The surface that this minibinder covers combines a β-strand, the hydrophobic side chains around it, and parts of the neighbouring helices and loops. It belongs to a UspA domain-containing protein from Actinomycetota, and the sequence shown may be just one domain of that protein.

Target: MRIVLAVKPGTDQPWITDAVARLARQTGASVAVVAVDHVELERFSPAPRTVFVQSARESADLAAQRLTAAGIDADATVRSGRPLEGTLAFAEEQQADLIVVGASTRPAVAERLLGSVPLELIKRSARPVLVITHP

Starting binder, 66 residues: MVKLFVEKKGLVIEVKLPGIDLDEMSLKQLFKLGAQVKANDPDIPQYMIMIDPKEYDYEEYEKKDQ

Predicted structure:
């Protein structure tokens, strides 16, 4: 079994990696972590574009490191482009049996728990999608 | 196909609800149900929803919320 875990650059969401670790242990799955560096329109800020690529790298590496520390076979990949398209293409390359994403949690509005990327993954994925909610 | 999972006592466990067909529910209904399951059991810190597109028509079921 091959799981693709899509992580949001610039975030640390341990409840997601912990849930994936438990699922992977129970199923014998390996995990391919992907972070897609989304190019912002305002690239003339003081921070160079390489800072944003490194942020994606750090987030993907942190998730993969937590999974390997939990005994899971995991690796990390960074893609550049649009998060949705990058995630779908990566899942196809990996022959993923499951795509895992976190929900965008907004405590004040329960019916809007999903951010745009998780919702679009559900709409467009040819593969099963697991959405992990915030505790 | 739609499945609801929870974390309970260090395990990921599928929640099966007799008389409820998750495949006929909208995303809004699914997240509301998951939130209710979590709210009713203090040992459940988190829930997860799996959606397999081969057996789930997102557009058909989202219209049921109108």
């Amino acid at each position: 079994m091959r799981i693709v875990l899509a992580v949001k650059p610039g975030t640390d969401q341990p409840w997601i990696t912990d849930a994936v670790a438990r699922l992977a242990r129970q199923t014998g799955a390996s995990v391919a972590v992907v972070a897609v560096d989304h190019v912002e329109l305002e690239r003339f800020s003081p921070a160079p574009r390489t800072v944003f690529v490194q942020s994606a790298r750090e987030s993907a590496d942190l998730a993969a490191q937590r999974l390997t520390a939990a005994g899971i076979d995991a690796d990390a990949t960074v893609r550049s482009g649009r998060p949705l398209e990058g995630t779908l293409a990566f899942a196809e390359e990996q022959q993923a049996d499951l795509i895992v994403v976190g929900a965008s949690t907004r405590p004040a509005v329960a019916e809007r728990l999903l951010g745009s990327v998780p919702l679009e993954l559900i709409k467009r994925s040819a593969r099963p999608v697991l959405v992990i909610t915030h505790p | 196909m739609v499945k609801l999972f929870v974390e309970k006592k260090g395990l990921v466990i599928e929640v099966k609800l007799p008389g409820i067909d998750l495949d006929e529910m909208s995303l809004k209904q699914l997240f509301k149900l998951g939130a209710q399951v979590k709210a009713n059991d203090p040992d459940i810190p988190q829930y997860m929803i799996m959606i397999d597109p081969k057996e789930y028509d997102y557009e058909e079921y989202e219209k049921k919320d109108q």

Every verdict on binding here comes from a computed assessment of a predicted structure, and nothing is measured.

In the starting model, the binder's third strand, Y47 to I51, pairs with the target backbone at V129, V131 and T133. Binder L27, F31 and Y58 add packing from the helices. Substitutions are always in the binder, and each design is built on and compared with the reference, the best design so far.

## Design 1: E7G/M48F

What happens when E7G removes a side chain from the first strand and M48F puts a ring on the third?

Prediction: The pair is harmless, scoring about level with the start, which remains the reference.

G7 gives up the glutamate's salt bridge to target R22 and its packing against target A19. F48 meets the same target residues as methionine, A19, L130 and I132, and the binder shifts. Both substitutions may be neutral, or their effects may cancel.

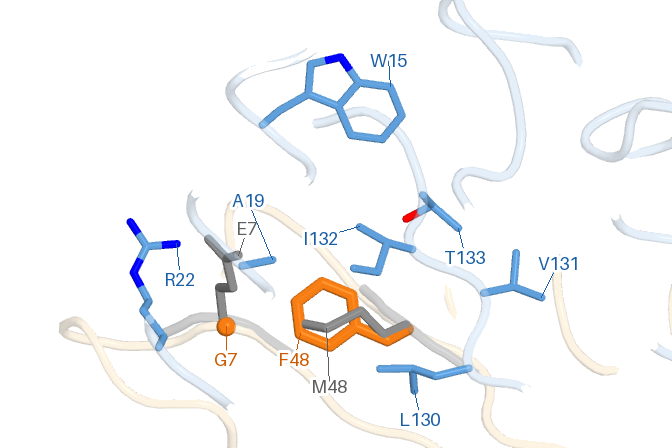
E7G/M48F near target A19, R22, L130 and I132, with old side chains gray, new ones orange and target residues blue. The close-ups each come from a single predicted structure, whose polar contacts are dashed; only those that persist from model to model count as bonds in the text.

## Design 2: M48V

How does the third strand respond to M48V alone?

Prediction: This design scores far below the reference.

M48 lies against target A19, L130 and I132, whereas with valine the binder cannot be placed reliably. Methionine and phenylalanine both reach farther than the short, branched valine, so this hydrophobic patch probably calls for length.

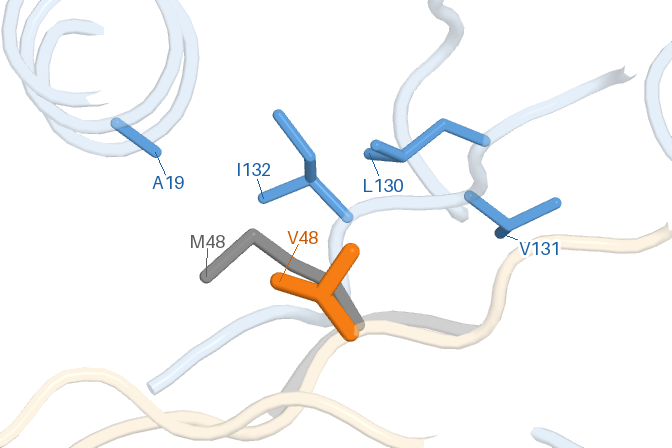
M48V beside target A19, L130, V131 and I132.

## Design 3: P42K

What would you expect from P42K, in the loop after the first helix?

Prediction: Binding improves greatly in the model, and this design becomes the reference.

Neither proline nor lysine keeps a lasting contact with the target, so direct contacts do not explain the gain. The binder does settle differently. Proline restricts the backbone, and replacing it may let the loop adopt a more suitable shape.

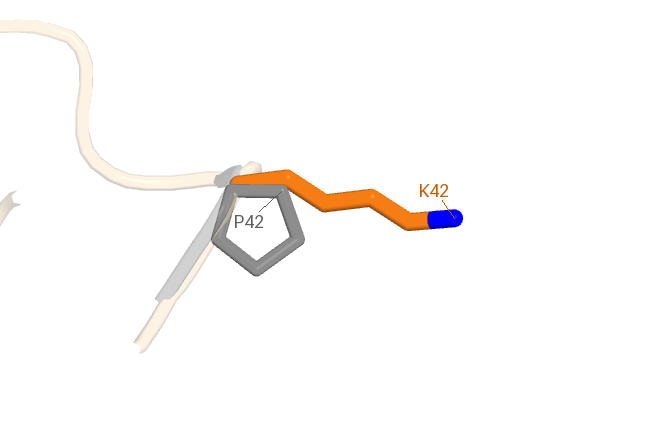
P42K, with no target residue near enough to draw.

## Design 4: E7L/L11E

Suppose the first and second strands trade residue types, as E7L/L11E. Which way does the design move?

Prediction: The exchange is helpful, and both substitutions join P42K in the reference.

Position 7 goes from packing and a salt bridge with target R22 to a glancing touch, and position 11 loses most of its packing against target Q26. Binder Q46 meanwhile moves its packing from target I132 to P135. These contacts offer no clear reason for the gain, and neither substitution can be credited alone, but the salt bridge appears dispensable.

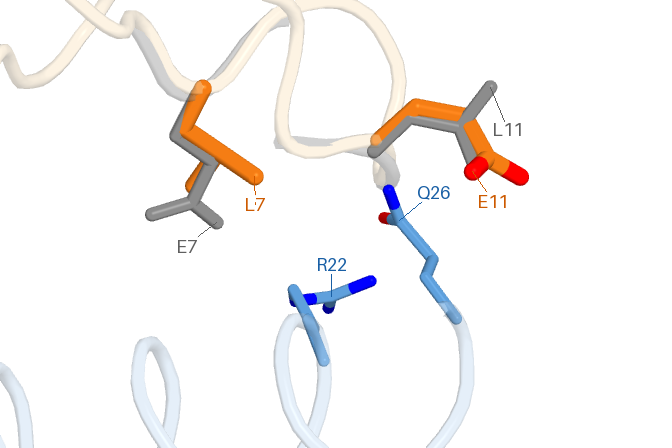
E7L/L11E with target R22 and Q26.

## Design 5: Q46H/Y58V

What follows from Q46H, just before the third strand, together with Y58V in the second helix?

Prediction: The combination is very harmful.

Q46 hydrogen-bonds to the backbone of target W15 and T133, while histidine keeps only the packing against target P135. The smaller V58 still meets target K123 but exchanges L119 for I122, which binder L27 no longer contacts. Either substitution could be responsible.

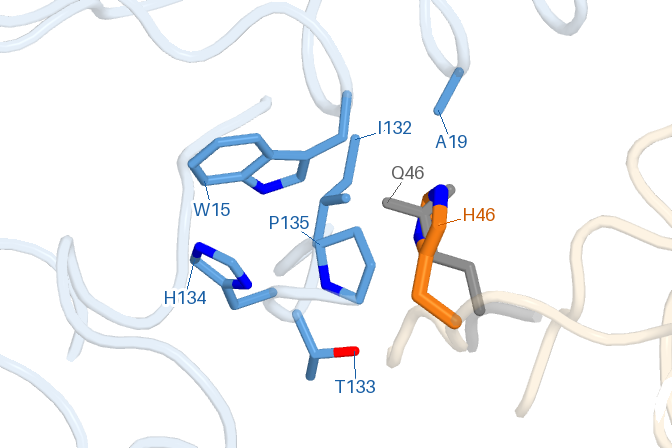
Q46H among target W15, I132, T133 and P135.

## Design 6: V12I

Does one extra carbon on the second strand, V12I, matter?

Prediction: It makes no appreciable difference, and the reference keeps valine.

Isoleucine retains the packing against target L23 and the backbone hydrogen bond to target Q26, and also reaches A19 and R22 on that helix. Elsewhere, binder M50 loses touch with target L130. Touching more residues does not automatically improve a design.

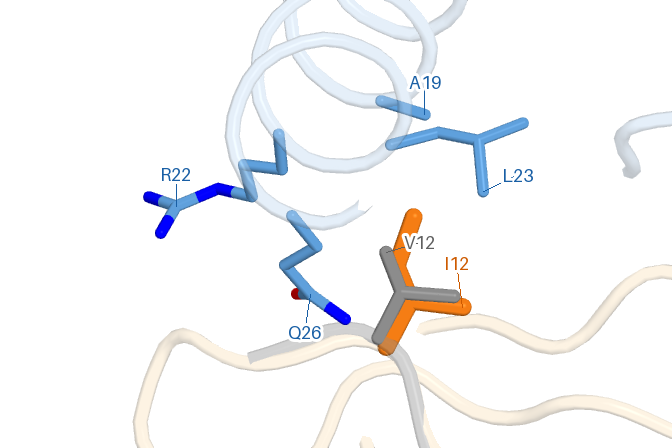
V12I facing target A19, R22, L23 and Q26.

## Design 7: Q46S

How does a shorter polar side chain, Q46S, fare in the loop?

Prediction: Serine scores below the reference.

It stays against target P135 but lacks glutamine's hydrogen bonds to the backbone of target W15 and T133. Serine also fills less space, so this comparison cannot separate lost bonding from lost bulk.

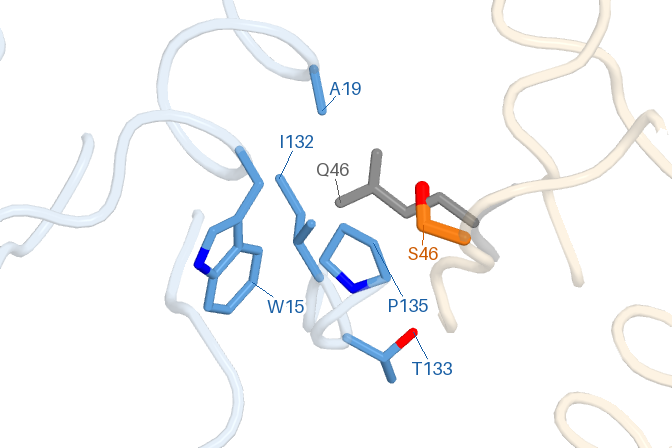
Q46S near target W15, T133 and P135.

## Design 8: Q46R

And what of Q46R, which is long and positively charged?

Prediction: Arginine is expected to impair binding severely.

It packs against target W15 and I132 and forms a salt bridge with target D18, replacing glutamine's hydrogen bonds and its contact with target P135. Binder K38 also loses its hydrogen bond to that proline's backbone. A large charged group may fit poorly here even when it finds a partner.

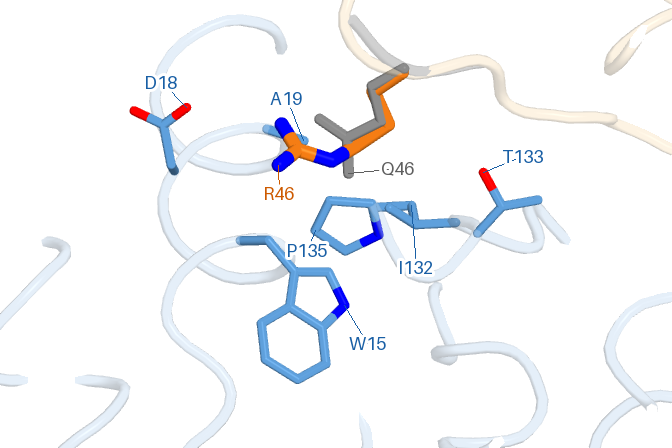
Q46R with target W15, D18, I132 and P135.

## Design 9: Q46H/P53S

What if the loops at both ends of the third strand change, as Q46H/P53S?

Prediction: The design falls far below the reference.

H46 again keeps target P135 without the hydrogen bonds. S53 gives up the proline's packing against target I122 and S125, and the binder moves. Both designs containing histidine do badly, which casts suspicion on it, although neither tests it alone.

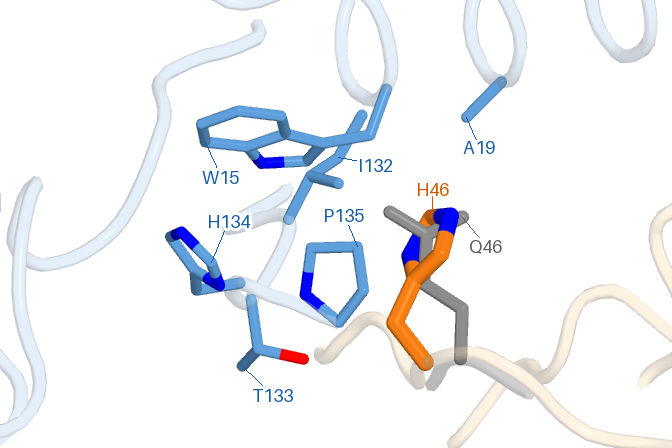
Q46H beside target W15, T133, H134 and P135.

## Design 10: Y47S

On the third strand itself, what does Y47S do?

Prediction: This substitution is strongly harmful.

The hydrogen bonds from the binder backbone to target T133 survive, and serine adds its own, but tyrosine's packing against T133 disappears. The ring may supply a fit that a hydroxyl cannot replace, and tyrosine also favors strand geometry more than serine does.

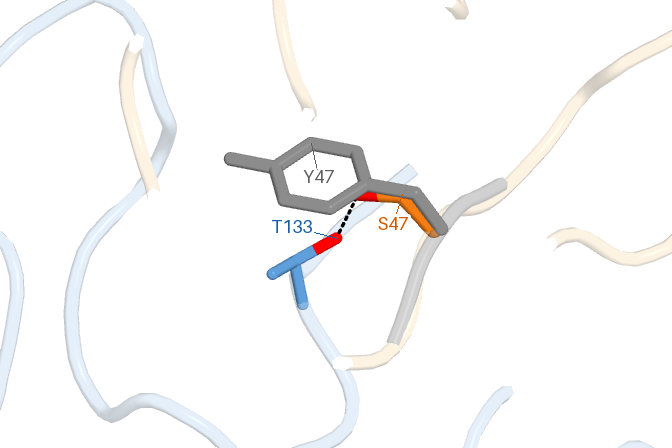
Y47S next to target T133.

## Design 11: Y47Q

How does the longer side chain of Y47Q compare with tyrosine?

Prediction: Glutamine also scores far below the reference.

It preserves both the backbone hydrogen bonds and the packing with target T133, so these contacts do not explain the drop. Together with serine, it suggests that the ring's shape or its support of the strand matters more than simply touching T133.

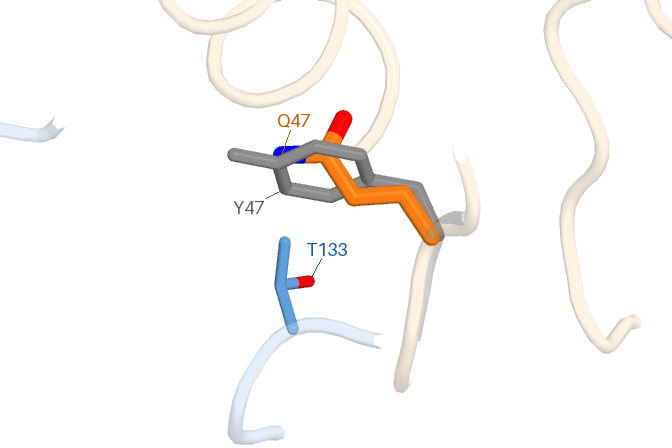
Y47Q next to target T133.

## Design 12: Q46D

Back in the loop, what is the effect of a negative charge, Q46D?

Prediction: Aspartate impairs modelled binding.

It hydrogen-bonds to target T133 and rests against target P135, but does not reproduce glutamine's bonds to the target backbone. Its shorter reach or the cost of partly burying a charge could account for the decline.

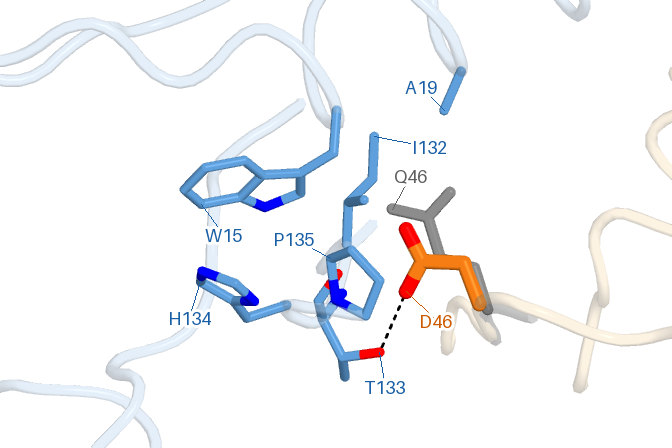
Q46D among target W15, T133 and P135.

## Design 13: Q46I

Where would you place Q46I, whose side chain is purely hydrophobic?

Prediction: Isoleucine is harmless, scoring about the same as the reference, which keeps glutamine.

It packs against target P135 with no hydrogen bonds to target W15 or T133. Losing those bonds therefore cannot by itself explain the other results at position 46. A medium-sized, uncharged, non-aromatic side chain seems the better description of what fits.

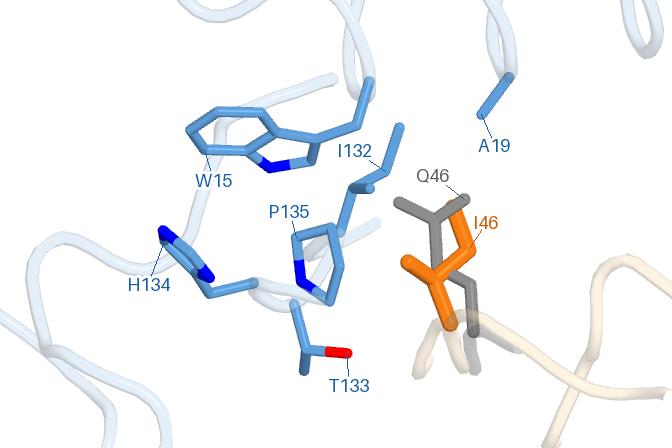
Q46I near target W15, I132, T133 and P135.

## Design 14: K38R/D52L

What comes of pairing K38R in the first helix with D52L after the third strand?

Prediction: Together they are very harmful.

In the reference, K38 hydrogen-bonds to the backbone of target P135, and D52 lies against target P128. Now R38 grazes P128 while L52 meets target T133. Each has moved to the opposite end of the target strand, suggesting a substantial reorientation that cannot be assigned to either substitution alone.

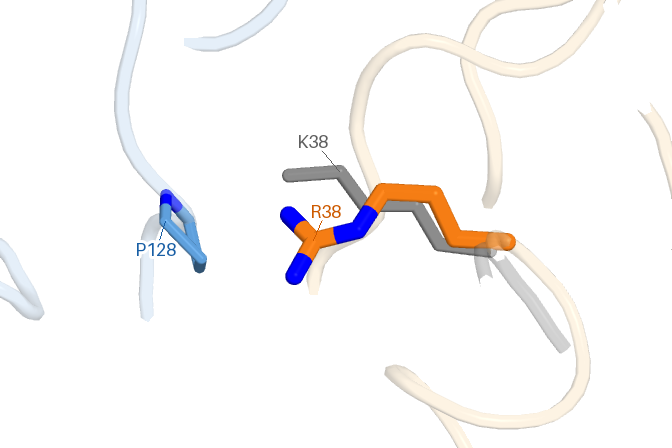
K38R near target P128, with the old binder superimposed on the new pose.

## Design 15: E62Q

What happens when E62Q removes a charge from the second helix?

Prediction: The design scores above the reference and takes its place.

Neither residue holds a steady contact with the target, but binder Y56 now packs against target I122. The benefit is presumably indirect, perhaps through a change in local charge that lets the nearby loop settle against the target.

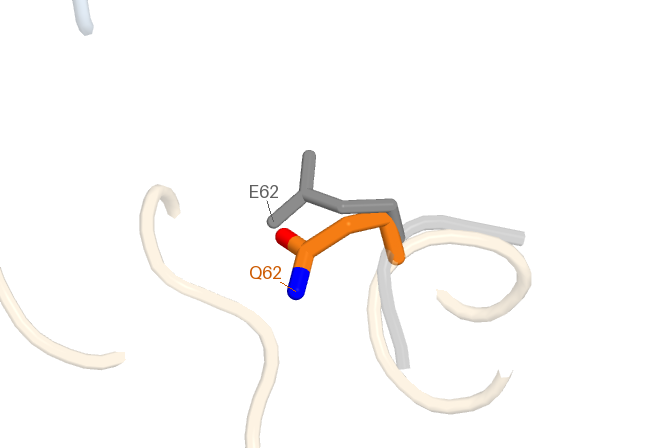
E62Q, with no target residue close enough to show.

## Design 16: P45V/Q46R

With Q62 carried forward, how do the adjacent loop substitutions P45V/Q46R fare?

Prediction: Computed binding is greatly impaired.

In the reference, P45 brushes target P135 and Q46 bonds to the target backbone. The variant has no dependable placement, so its contacts cannot be read. Arginine alone is very harmful in design 8 and may be enough here, leaving valine's role unknown.

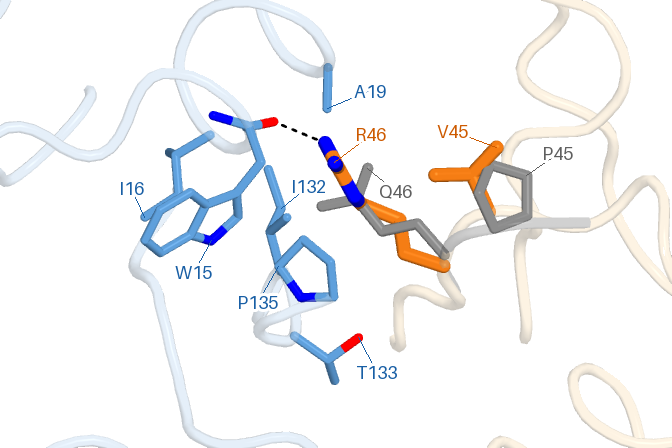
P45V/Q46R with target W15, I16, T133 and P135.

## Design 17: E11L/K54A

What if E11L returns leucine to the second strand while K54A shortens a loop side chain?

Prediction: The pair scores below the reference.

L11 regains packing against target Q26, while A54 loses lysine's faint contact with target A126, and binder Y56 leaves target I122. That last loss might contribute, but the two substitutions are not separated.

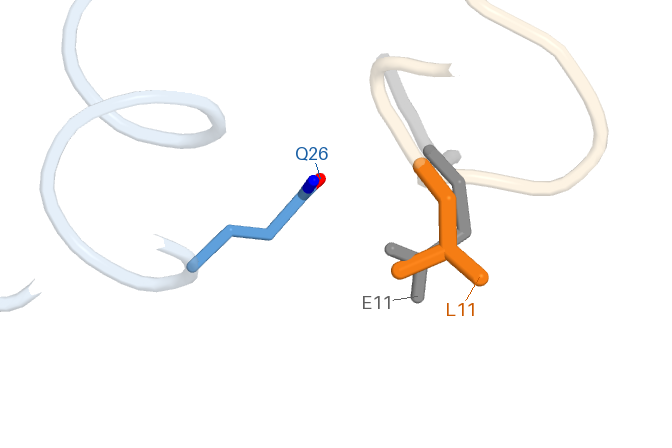
E11L beside target Q26.

## Design 18: K54D

What does reversing the charge in that loop, K54D, do on its own?

Prediction: The reversal is strongly harmful.

The light touch on target A126 disappears and the binder shifts. Binder F31, P53 and Y56 lose their contacts with target L113, S125 and I122, respectively. Since lysine hardly meets the target, it may matter through its charge or its influence on loop shape, which would also fit the alanine design.

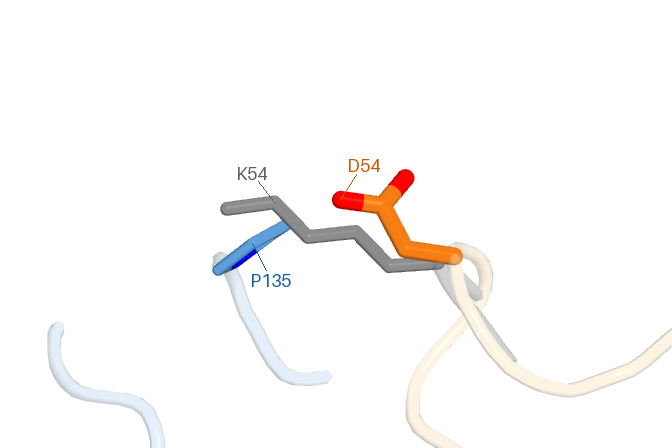
K54D near target P135, with the old binder superimposed on the new pose.

## What this target wants

The best design overall is design 15, which carries E7L/L11E/P42K/E62Q. It scores far above the start, and its interface is predicted with confidence.

Final binder: MVKLFVLKKGEVIEVKLPGIDLDEMSLKQLFKLGAQVKANDKDIPQYMIMIDPKEYDYEEYQKKDQ

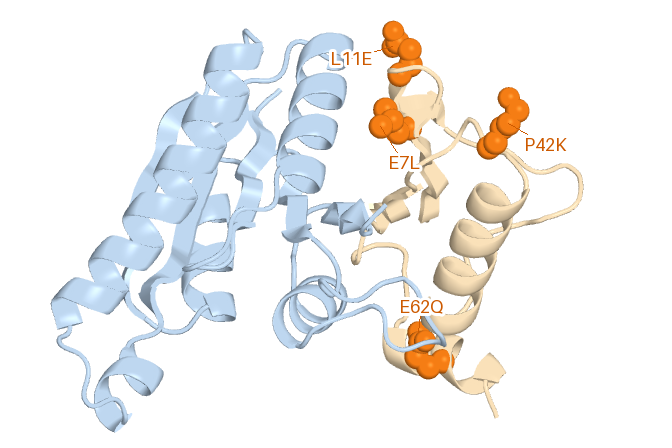
The final complex, with the target pale blue, the binder pale orange and side chains that differ from the start as orange spheres.

The predictions favor a binder strand whose Y47, I49 and I51 pair with the backbone of target T133, V131 and V129. They prefer tyrosine at binder position 47, a long hydrophobic side chain at 48, and glutamine or isoleucine at 46. Around this strand, binder F31 covers target L113 and L114, while binder L27, I51, P53 and Y56 gather around target I122, and binder Y58 meets target L119 and K123. None of these surrounding positions is tested alone. At binder position 12, valine and isoleucine serve about equally.

At the margins and away from the interface, the predictions favor binder K42, K54 and Q62, with L7 and E11 as a pair. They argue against valine at 48, serine or glutamine at 47, serine or a charge at 46, and aspartate at 54, even where a substitution brings a new hydrogen bond or salt bridge.